Minibinder design against the Protein NO VEIN C-terminal domain-containing protein

Target sequence: MGKASRDKGARRERQIVGLHLEAGVHAERVPLSGAMQFRNTASTDVDVYARGRAEAPFVCEVKARVNGKGFKTLEAWLGNADALFLIRDRQQPLVVLPWERWKEIISPK

Starting binder: SLEELLEEIKKVYDEVAKKIAEKEDKNMGEVLDMAGANFQEAVEEAESEEELEEIFEEYLEILKAILERLQ

In silico complex, binder last:
Amino acid sequence: MGKASRDKGARRERQIVGLHLEAGVHAERVPLSGAMQFRNTASTDVDVYARGRAEAPFVCEVKARVNGKGFKTLEAWLGNADALFLIRDRQQPLVVLPWERWKEIISPK
Amino acid sequence: SLEELLEEIKKVYDEVAKKIAEKEDKNMGEVLDMAGANFQEAVEEAESEEELEEIFEEYLEILKAILERLQ
């Protein structure tokens, strides 16, 4: 009941923030206010301070799909690997990591 | 119940805050502060007791993880 009604974007952003806080990394939701109009990537959802508070954060987008459409293909390709690289002509590669591999990379020592 | 969750939250929070102060760990202090702010926003937006219970459980898990990191 209440769980099904919580598929609002804010809840998913708080979930991602919480996972980072659990790992000991500061993260916070980014408001979609006028400050976003300055940045060409204005659709950002969460800032993750993986390099410490003195450094620029990783500017992160959060996508949640109730049915997981498209995610299953990525999951199948990734399999048991630590990383999946997506390459196409004339584009920088994308990298997809399982959460646990990301957590290991960003967690403080 | 919410009451039992709240009591455990208070207990673990006090332990975390004490450890942060003892270690003078500014970074984990900021993490703890954001966990609290994140929790408060979630509580304010909750629409049912079931949602509140989930929010309390998630916050407690975060506090326990922070405490474990401080060991």
């Amino acid at each position: 009941m209440g769980k099904a009604s919580r598929d609002k974007g804010a809840r998913r952003e708080r979930q991602i923030v919480g996972l980072h806080l659990e790992a000991g990394v500061h993260a916070e939701r980014v408001p979609l206010s006028g400050a976003m109009q300055f940045r060409n990537t204005a659709s950002t959802d969460v800032d993750v301070y993986a390099r410490g508070r003195a450094e620029a954060p990783f500017v992160c987008e959060v996508k949640a799909r109730v049915n997981g459409k498209g995610f299953k293909t990525l999951e199948a390709w990734l399999g048991n690997a630590d990383a999946l690289f997506l390459i196409r002509d004339r584009q920088q590669p994308l990298v997809v990591l399982p959460w646990e591999r990301w957590k290991e990379i960003i967690s403080p020592k | 119940s919410l009451e039992e969750l709240l009591e455990e939250i208070k207990k673990v929070y006090d332990e975390v805050a004490k450890k942060i102060a003892e270690k003078e760990d500014k970074n984990m202090g900021e993490v703890l502060d954001m966990a609290g702010a994140n929790f408060q926003e979630a509580v304010e937006e909750a629409e049912s007791e079931e949602e509140l219970e989930e929010i309390f459980e998630e916050y407690l898990e975060i506090l326990k993880a922070i405490l474990e990191r401080l060991q």

All structures and outcomes here are predictions from a structural model, unverified by experiment.

Variant 1. Binder Glu30, on helix 2, formed a salt bridge with target Arg53 and was mutated to Asp. The binder bearing Asp30 was predicted to stick to the target better than the starting design, and the mutation was kept. The bridge survived, perhaps because the shorter acid could form it with less flexibility to give up.

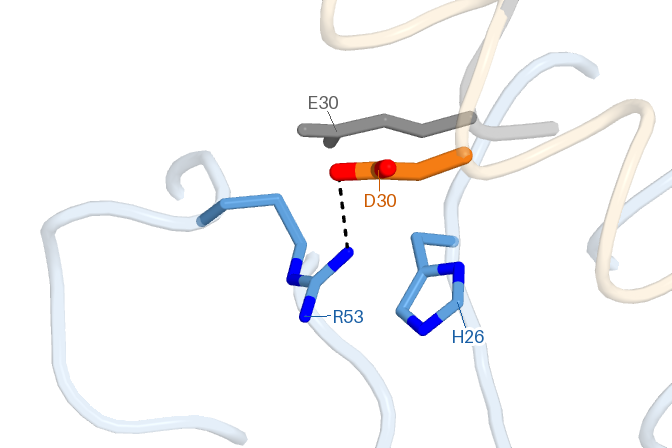
Binder Glu30 (old, gray) to Asp (new, orange), with target His26 and Arg53 (blue). Throughout, dashed lines are the polar contacts of just the one model drawn; a bond that most other predictions lack is treated as absent in the text.

Variant 2. The mutations were Met28 to Ser on helix 2 and Arg69 to His on helix 3. Met28 had rested against target Gly24, while Arg69 touched target Ala23 and hydrogen-bonded to its backbone. According to the prediction, the pair made the binder worse at holding the target, and it was dropped. His69 still touched Ala23 but bonded to the target's Glu22 backbone instead. Ser28 made no lasting contact, so lost nonpolar packing may have contributed.

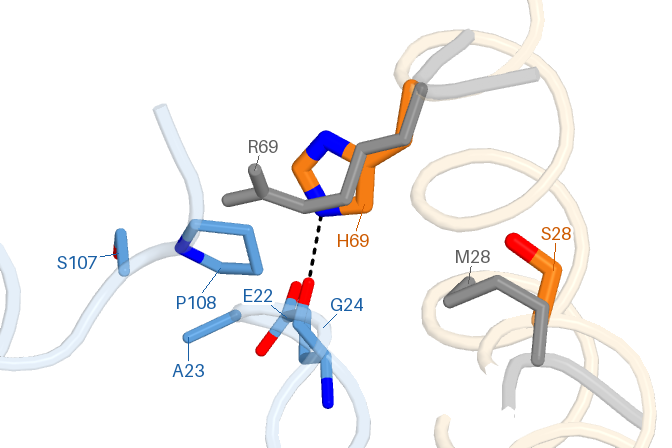
Arg69 to His and Met28 to Ser, with target Glu22, Ala23, Gly24, Ser107 and Pro108.

Variant 3. Arg69 to Leu, on its own, replaced the side chain bonded to target Ala23. The predicted verdict was essentially unchanged binding, and Arg69 stayed. Leu69 lay against Ala23 without the hydrogen bond, and binder Ile62 lost touch with target Leu21. Nonpolar contact apparently sufficed at position 69 in this design.

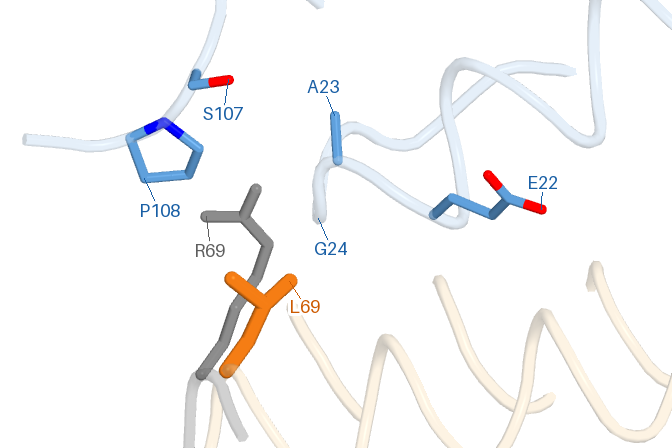
Arg69 to Leu, with target Glu22, Ala23, Gly24, Ser107 and Pro108.

Variant 4. Glu51 to Asn and Glu61 to Asp both lay on helix 3. Glu51 had no consistent target contact, and Glu61 sat near the like charge of target Glu22. This binder was predicted to stick far worse than the best design so far and was discarded. Asn51 found no partner, and Asp61 only grazed Glu22. The contacts did not explain the loss, though both new residues generally favor helices less than Glu.

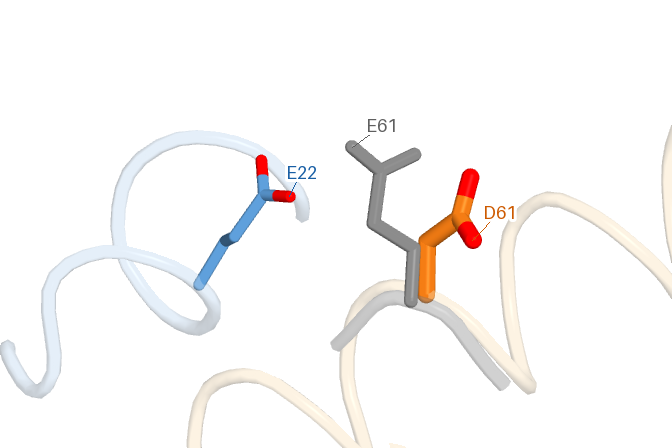
Glu61 to Asp, with target Glu22.

Variant 5. Asn27 to Asp changed a helix 2 residue that brushed target Arg53, and Glu61 to Asn removed the charge beside target Glu22. According to the prediction, the pair made the binder better at holding the target, and both were kept. Each new residue only skimmed the same neighbor. Less repulsion from Glu22 or long-range attraction to Arg53 could have helped, but neither mutation was tested alone.

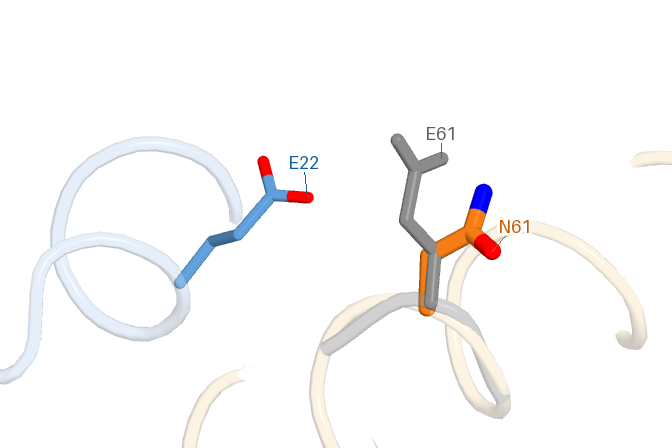
Glu61 to Asn, with target Glu22.

Variant 6. Glu51 to Arg was combined with Arg69 to Leu. In the best design so far, Glu51 formed a salt bridge with target Arg11, while Arg69 touched target Gly24 and bonded to the backbones of Ala23 and Pro108. The predicted verdict was greatly reduced binding, and both were dropped. The model could not place the binder reliably. Repulsion between Arg51 and target Arg11 was a plausible cause, since Leu69 had been tolerated, albeit in an earlier design.

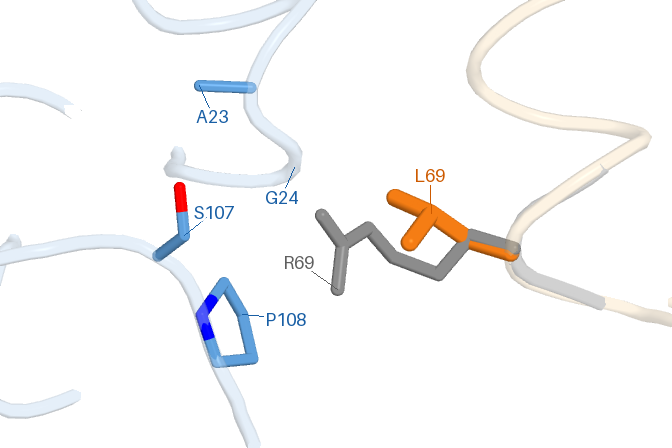
Arg69 to Leu, overlaid on the earlier design's pose, with target Ala23, Gly24, Ser107 and Pro108.

Variant 7. Ala65, on helix 3, sat against target Glu22 and was mutated to Val. The binder bearing Val65 was predicted to stick far worse than the best design so far, so Ala stayed. Val65 still touched Glu22, but binder Ile62 lost target Leu21, and binder Arg69 traded its contacts with target Gly24 and Pro108 for a bond to the Glu22 backbone. The branched side chain was probably too bulky and shifted the helix.

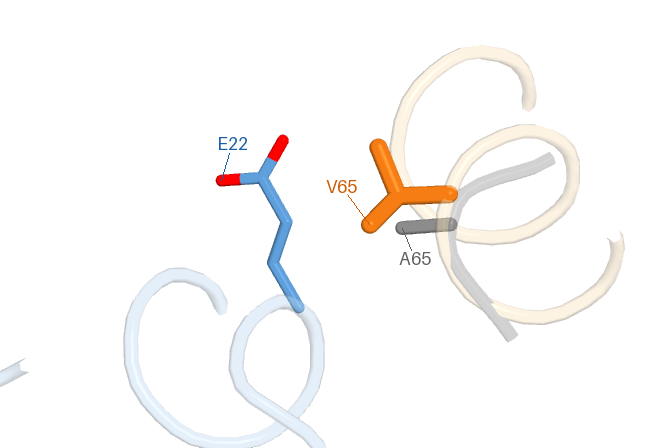
Ala65 to Val, with target Glu22.

Variant 8. Glu47 to Tyr, in the loop between helices 2 and 3, accompanied Arg69 to Leu. Glu47 had leaned on target Lys3, and Arg69 had bonded to the target backbone at Ala23 and Pro108. According to the prediction, the pair made the binder far worse at holding the target, and it was discarded. No dependable binding position emerged. A bulky ring may have suited the loop's polar surroundings poorly, though Leu69 could also have contributed.

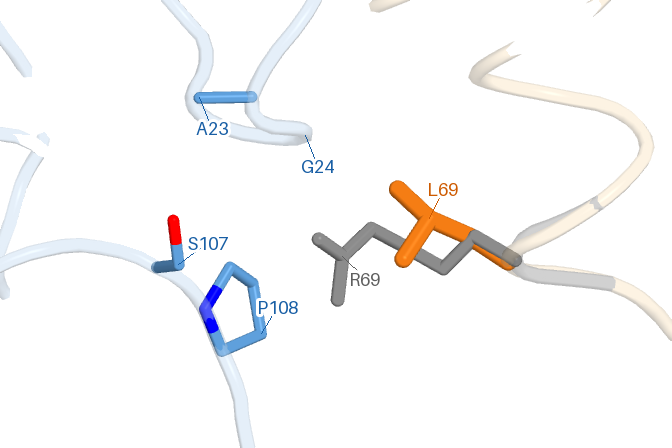
Arg69 to Leu, overlaid on the earlier design's pose, with target Ala23, Gly24, Ser107 and Pro108.

Variant 9. Val31 to Leu and Ala42 to Ser both lay on helix 2. Val31 had nestled against target Leu21 and His26, while Ala42 hardly reached target Arg14. The predicted verdict was improved binding, and both were kept. Leu31 extended its contacts to target Gly24, and Ser42 hydrogen-bonded to Arg14. Binder Asp27 and Asp30 gained contacts with His26, and Met34 with target Ala27, although Arg69 lost its bond to target Pro108. Fuller packing, the new serine bond or both could explain the gain.

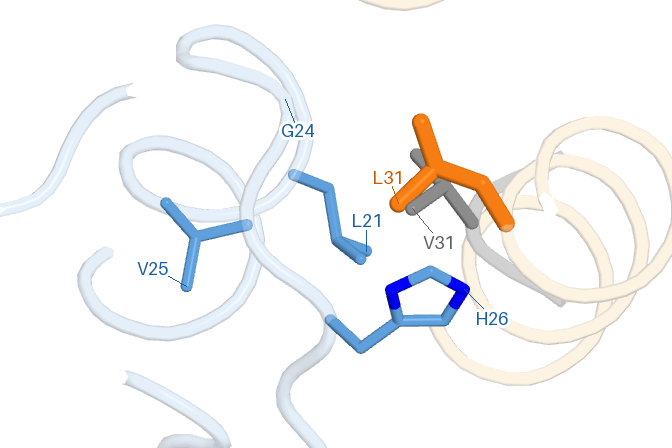
Val31 to Leu, with target Leu21, Gly24, Val25 and His26.

Variant 10. Glu54 to Thr removed a helix 3 salt bridge to target Arg11. This binder was predicted to stick about as well as the best design so far, and Glu54 stayed. Thr54 scarcely met Arg11, and binder Glu58 lost its hydrogen bond to target Gln15. Other binder acids near Arg11 may have made the bridge dispensable.

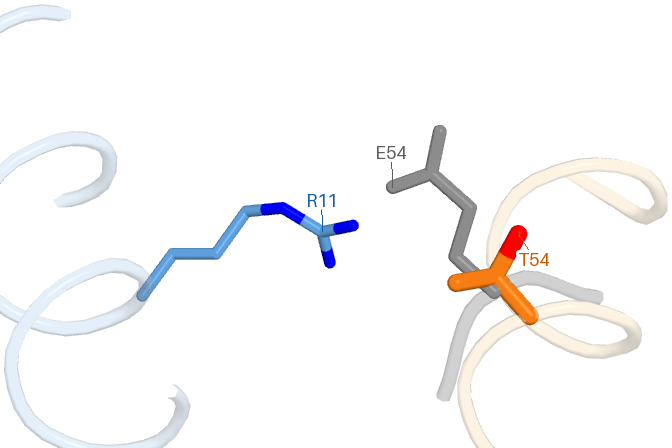
Glu54 to Thr, with target Arg11.

Variant 11. Ser42 to Lys replaced the residue bonded to target Arg14, and Glu47 to Leu removed an acid near target Asp7. According to the prediction, the pair made the binder far worse at holding the target, and both were dropped. The binder's placement became uncertain. A long, positive lysine may have clashed with Arg14, but its effect could not be separated from that of a nonpolar residue in the loop.

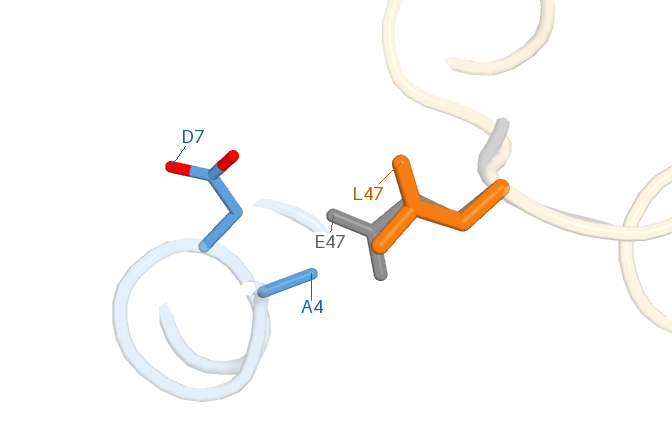
Glu47 to Leu, overlaid on the earlier design's pose, with target Ala4 and Asp7.

Variant 12. Asn38 to Val and Glu41 to Gln changed the middle of helix 2. Asn38 had touched target Arg14 and Val17 and bonded to the Arg14 backbone, while Glu41 formed a salt bridge with target Arg29. The predicted verdict was greatly reduced binding, and neither was kept. Val38 met target Val17 and Leu21, and Gln41 grazed target Pro31. Binder Glu45 and Glu51 formed new bridges to Arg29 and Arg14, respectively, but binder Asp27, Asp30 and Leu31 all lost contacts. The binder seemed to have slid, possibly because valine's side chain cannot hydrogen-bond.

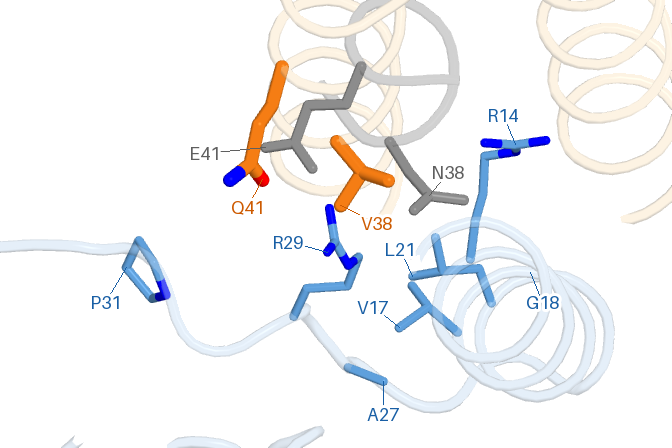
Asn38 to Val and Glu41 to Gln, with target Arg14, Val17, Gly18, Leu21, Ala27, Arg29 and Pro31.

Variant 13. Asn38 to Asp replaced the amide bonded to the target's Arg14 backbone. Ile62 to Thr shrank a helix 3 residue lying across target Gly18, Leu21 and Glu22. This binder was predicted to stick far worse than the best design so far and was discarded. The model settled on no trustworthy arrangement. Either mutation could have been responsible, as Asp lacks Asn's hydrogen-bond donor and Thr offers less nonpolar surface than Ile.

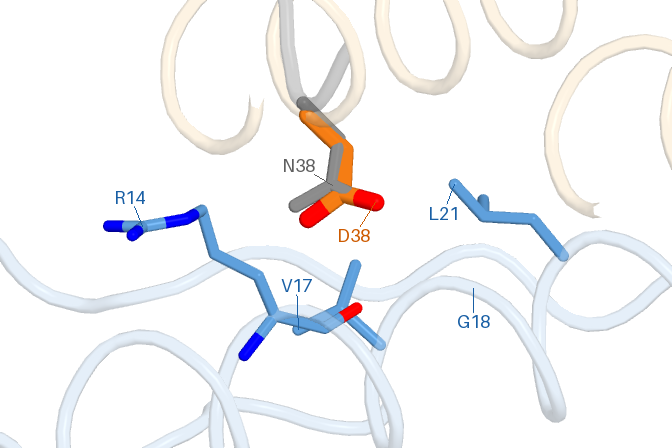
Asn38 to Asp, overlaid on the earlier design's pose, with target Arg14, Val17, Gly18 and Leu21.

Variant 14. Glu41 to Asp shortened the acid paired with target Arg29, and Glu47 to Gln neutralized the one near target Asp7. According to the prediction, the pair made the binder no better or worse at holding the target, and it was not adopted. Asp41 lost the bridge and only brushed target Arg14, while Gln47 grazed Asp7. Either the bridge mattered little or reduced repulsion offset its loss.

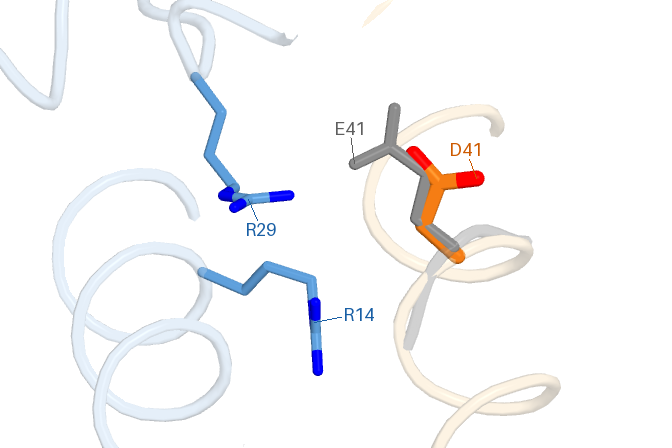
Glu41 to Asp, with target Arg14 and Arg29.

Variant 15. Glu47 to Arg reversed the loop's charge beside target Asp7. The predicted verdict was essentially unchanged binding, and Glu47 stayed. Arg47 made only glancing contact with target Ala4, Asp7 and Lys8. Charge at this position appeared to matter little, perhaps because Asp7 has basic neighbors.

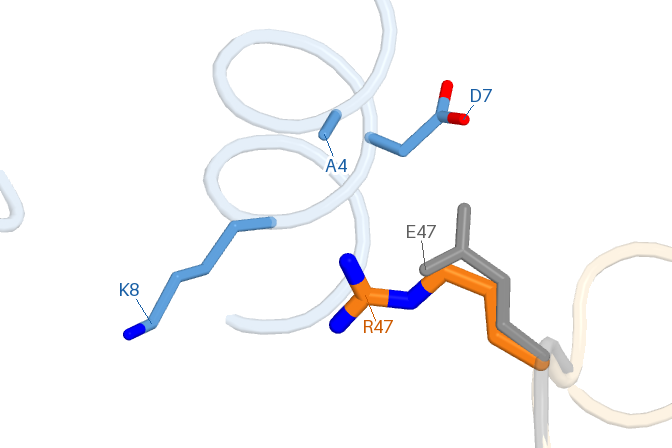
Glu47 to Arg, with target Ala4, Asp7 and Lys8.

Variant 16. Glu54 to Gln removed a bridge to target Arg11. Arg69 to Ile replaced a residue that touched target Ala23 and Gly24 and bonded to the Glu22 and Ala23 backbones. This binder was predicted to stick far worse than the best design so far, and both were dropped. The model could not position it with confidence. Since Thr54 had been tolerated, suspicion fell more on Ile69, which branches close to the backbone and cannot make arginine's hydrogen bonds.

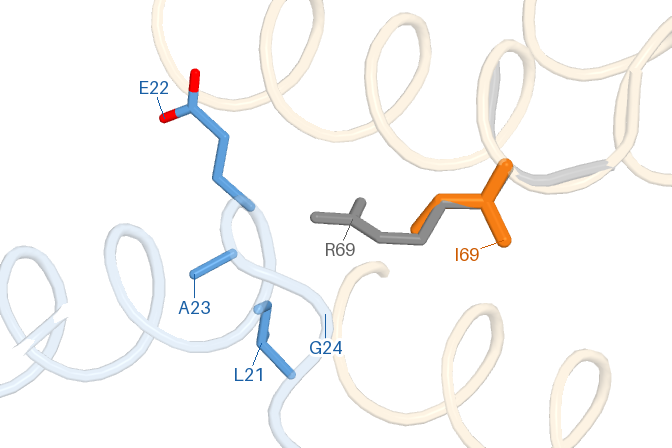
Arg69 to Ile, overlaid on the earlier design's pose, with target Leu21, Glu22, Ala23 and Gly24.

The best design overall was variant 9, carrying Asn27 to Asp, Glu30 to Asp, Val31 to Leu, Ala42 to Ser and Glu61 to Asn. It was predicted to bind far better than the starting design, with a confidently modelled interface.

Final binder: SLEELLEEIKKVYDEVAKKIAEKEDKDMGDLLDMAGANFQESVEEAESEEELEEIFEEYLNILKAILERLQ

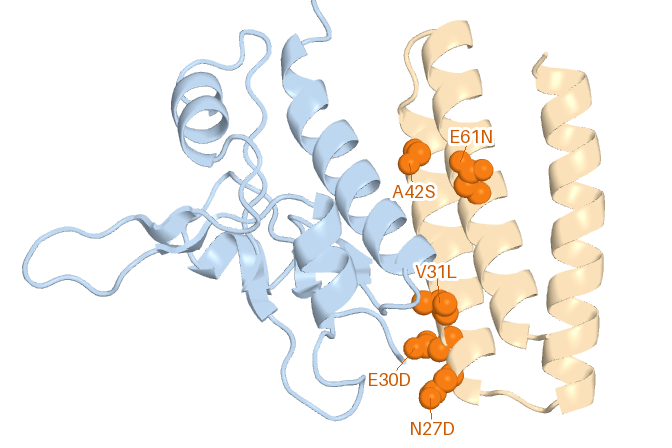
The final complex, with the target pale blue, the binder pale orange and the side chains changed from the start as orange spheres.

The predictions favored nonpolar binder residues Leu31, Met34 and Ile62 around target Leu21, with a small Ala65 against target Glu22. They favored acids facing the target's arginines: Asp30 at Arg53, Glu45 at Arg14, and Glu51 and Glu58 at Arg11. Neutral Asn38 and Ser42 supplied hydrogen bonds to target Arg14, and Arg69 bonded to the backbone at the end of that target helix. Asp27 and neutral Asn61 were favored as a pair. The bridges from binder Glu41 and Glu54 seemed more expendable, and position 47 tolerated polar residues of either charge.

The clearest thing to avoid was extra bulk at binder position 65. On evidence from paired mutations only, the predictions also disfavored positive charge at 42 or 51, replacing Asn38, shrinking Met28 or Ile62, and large nonpolar residues at 47. Arg was the safest choice at 69, where only Leu had been tolerated, and only on its own in an early design.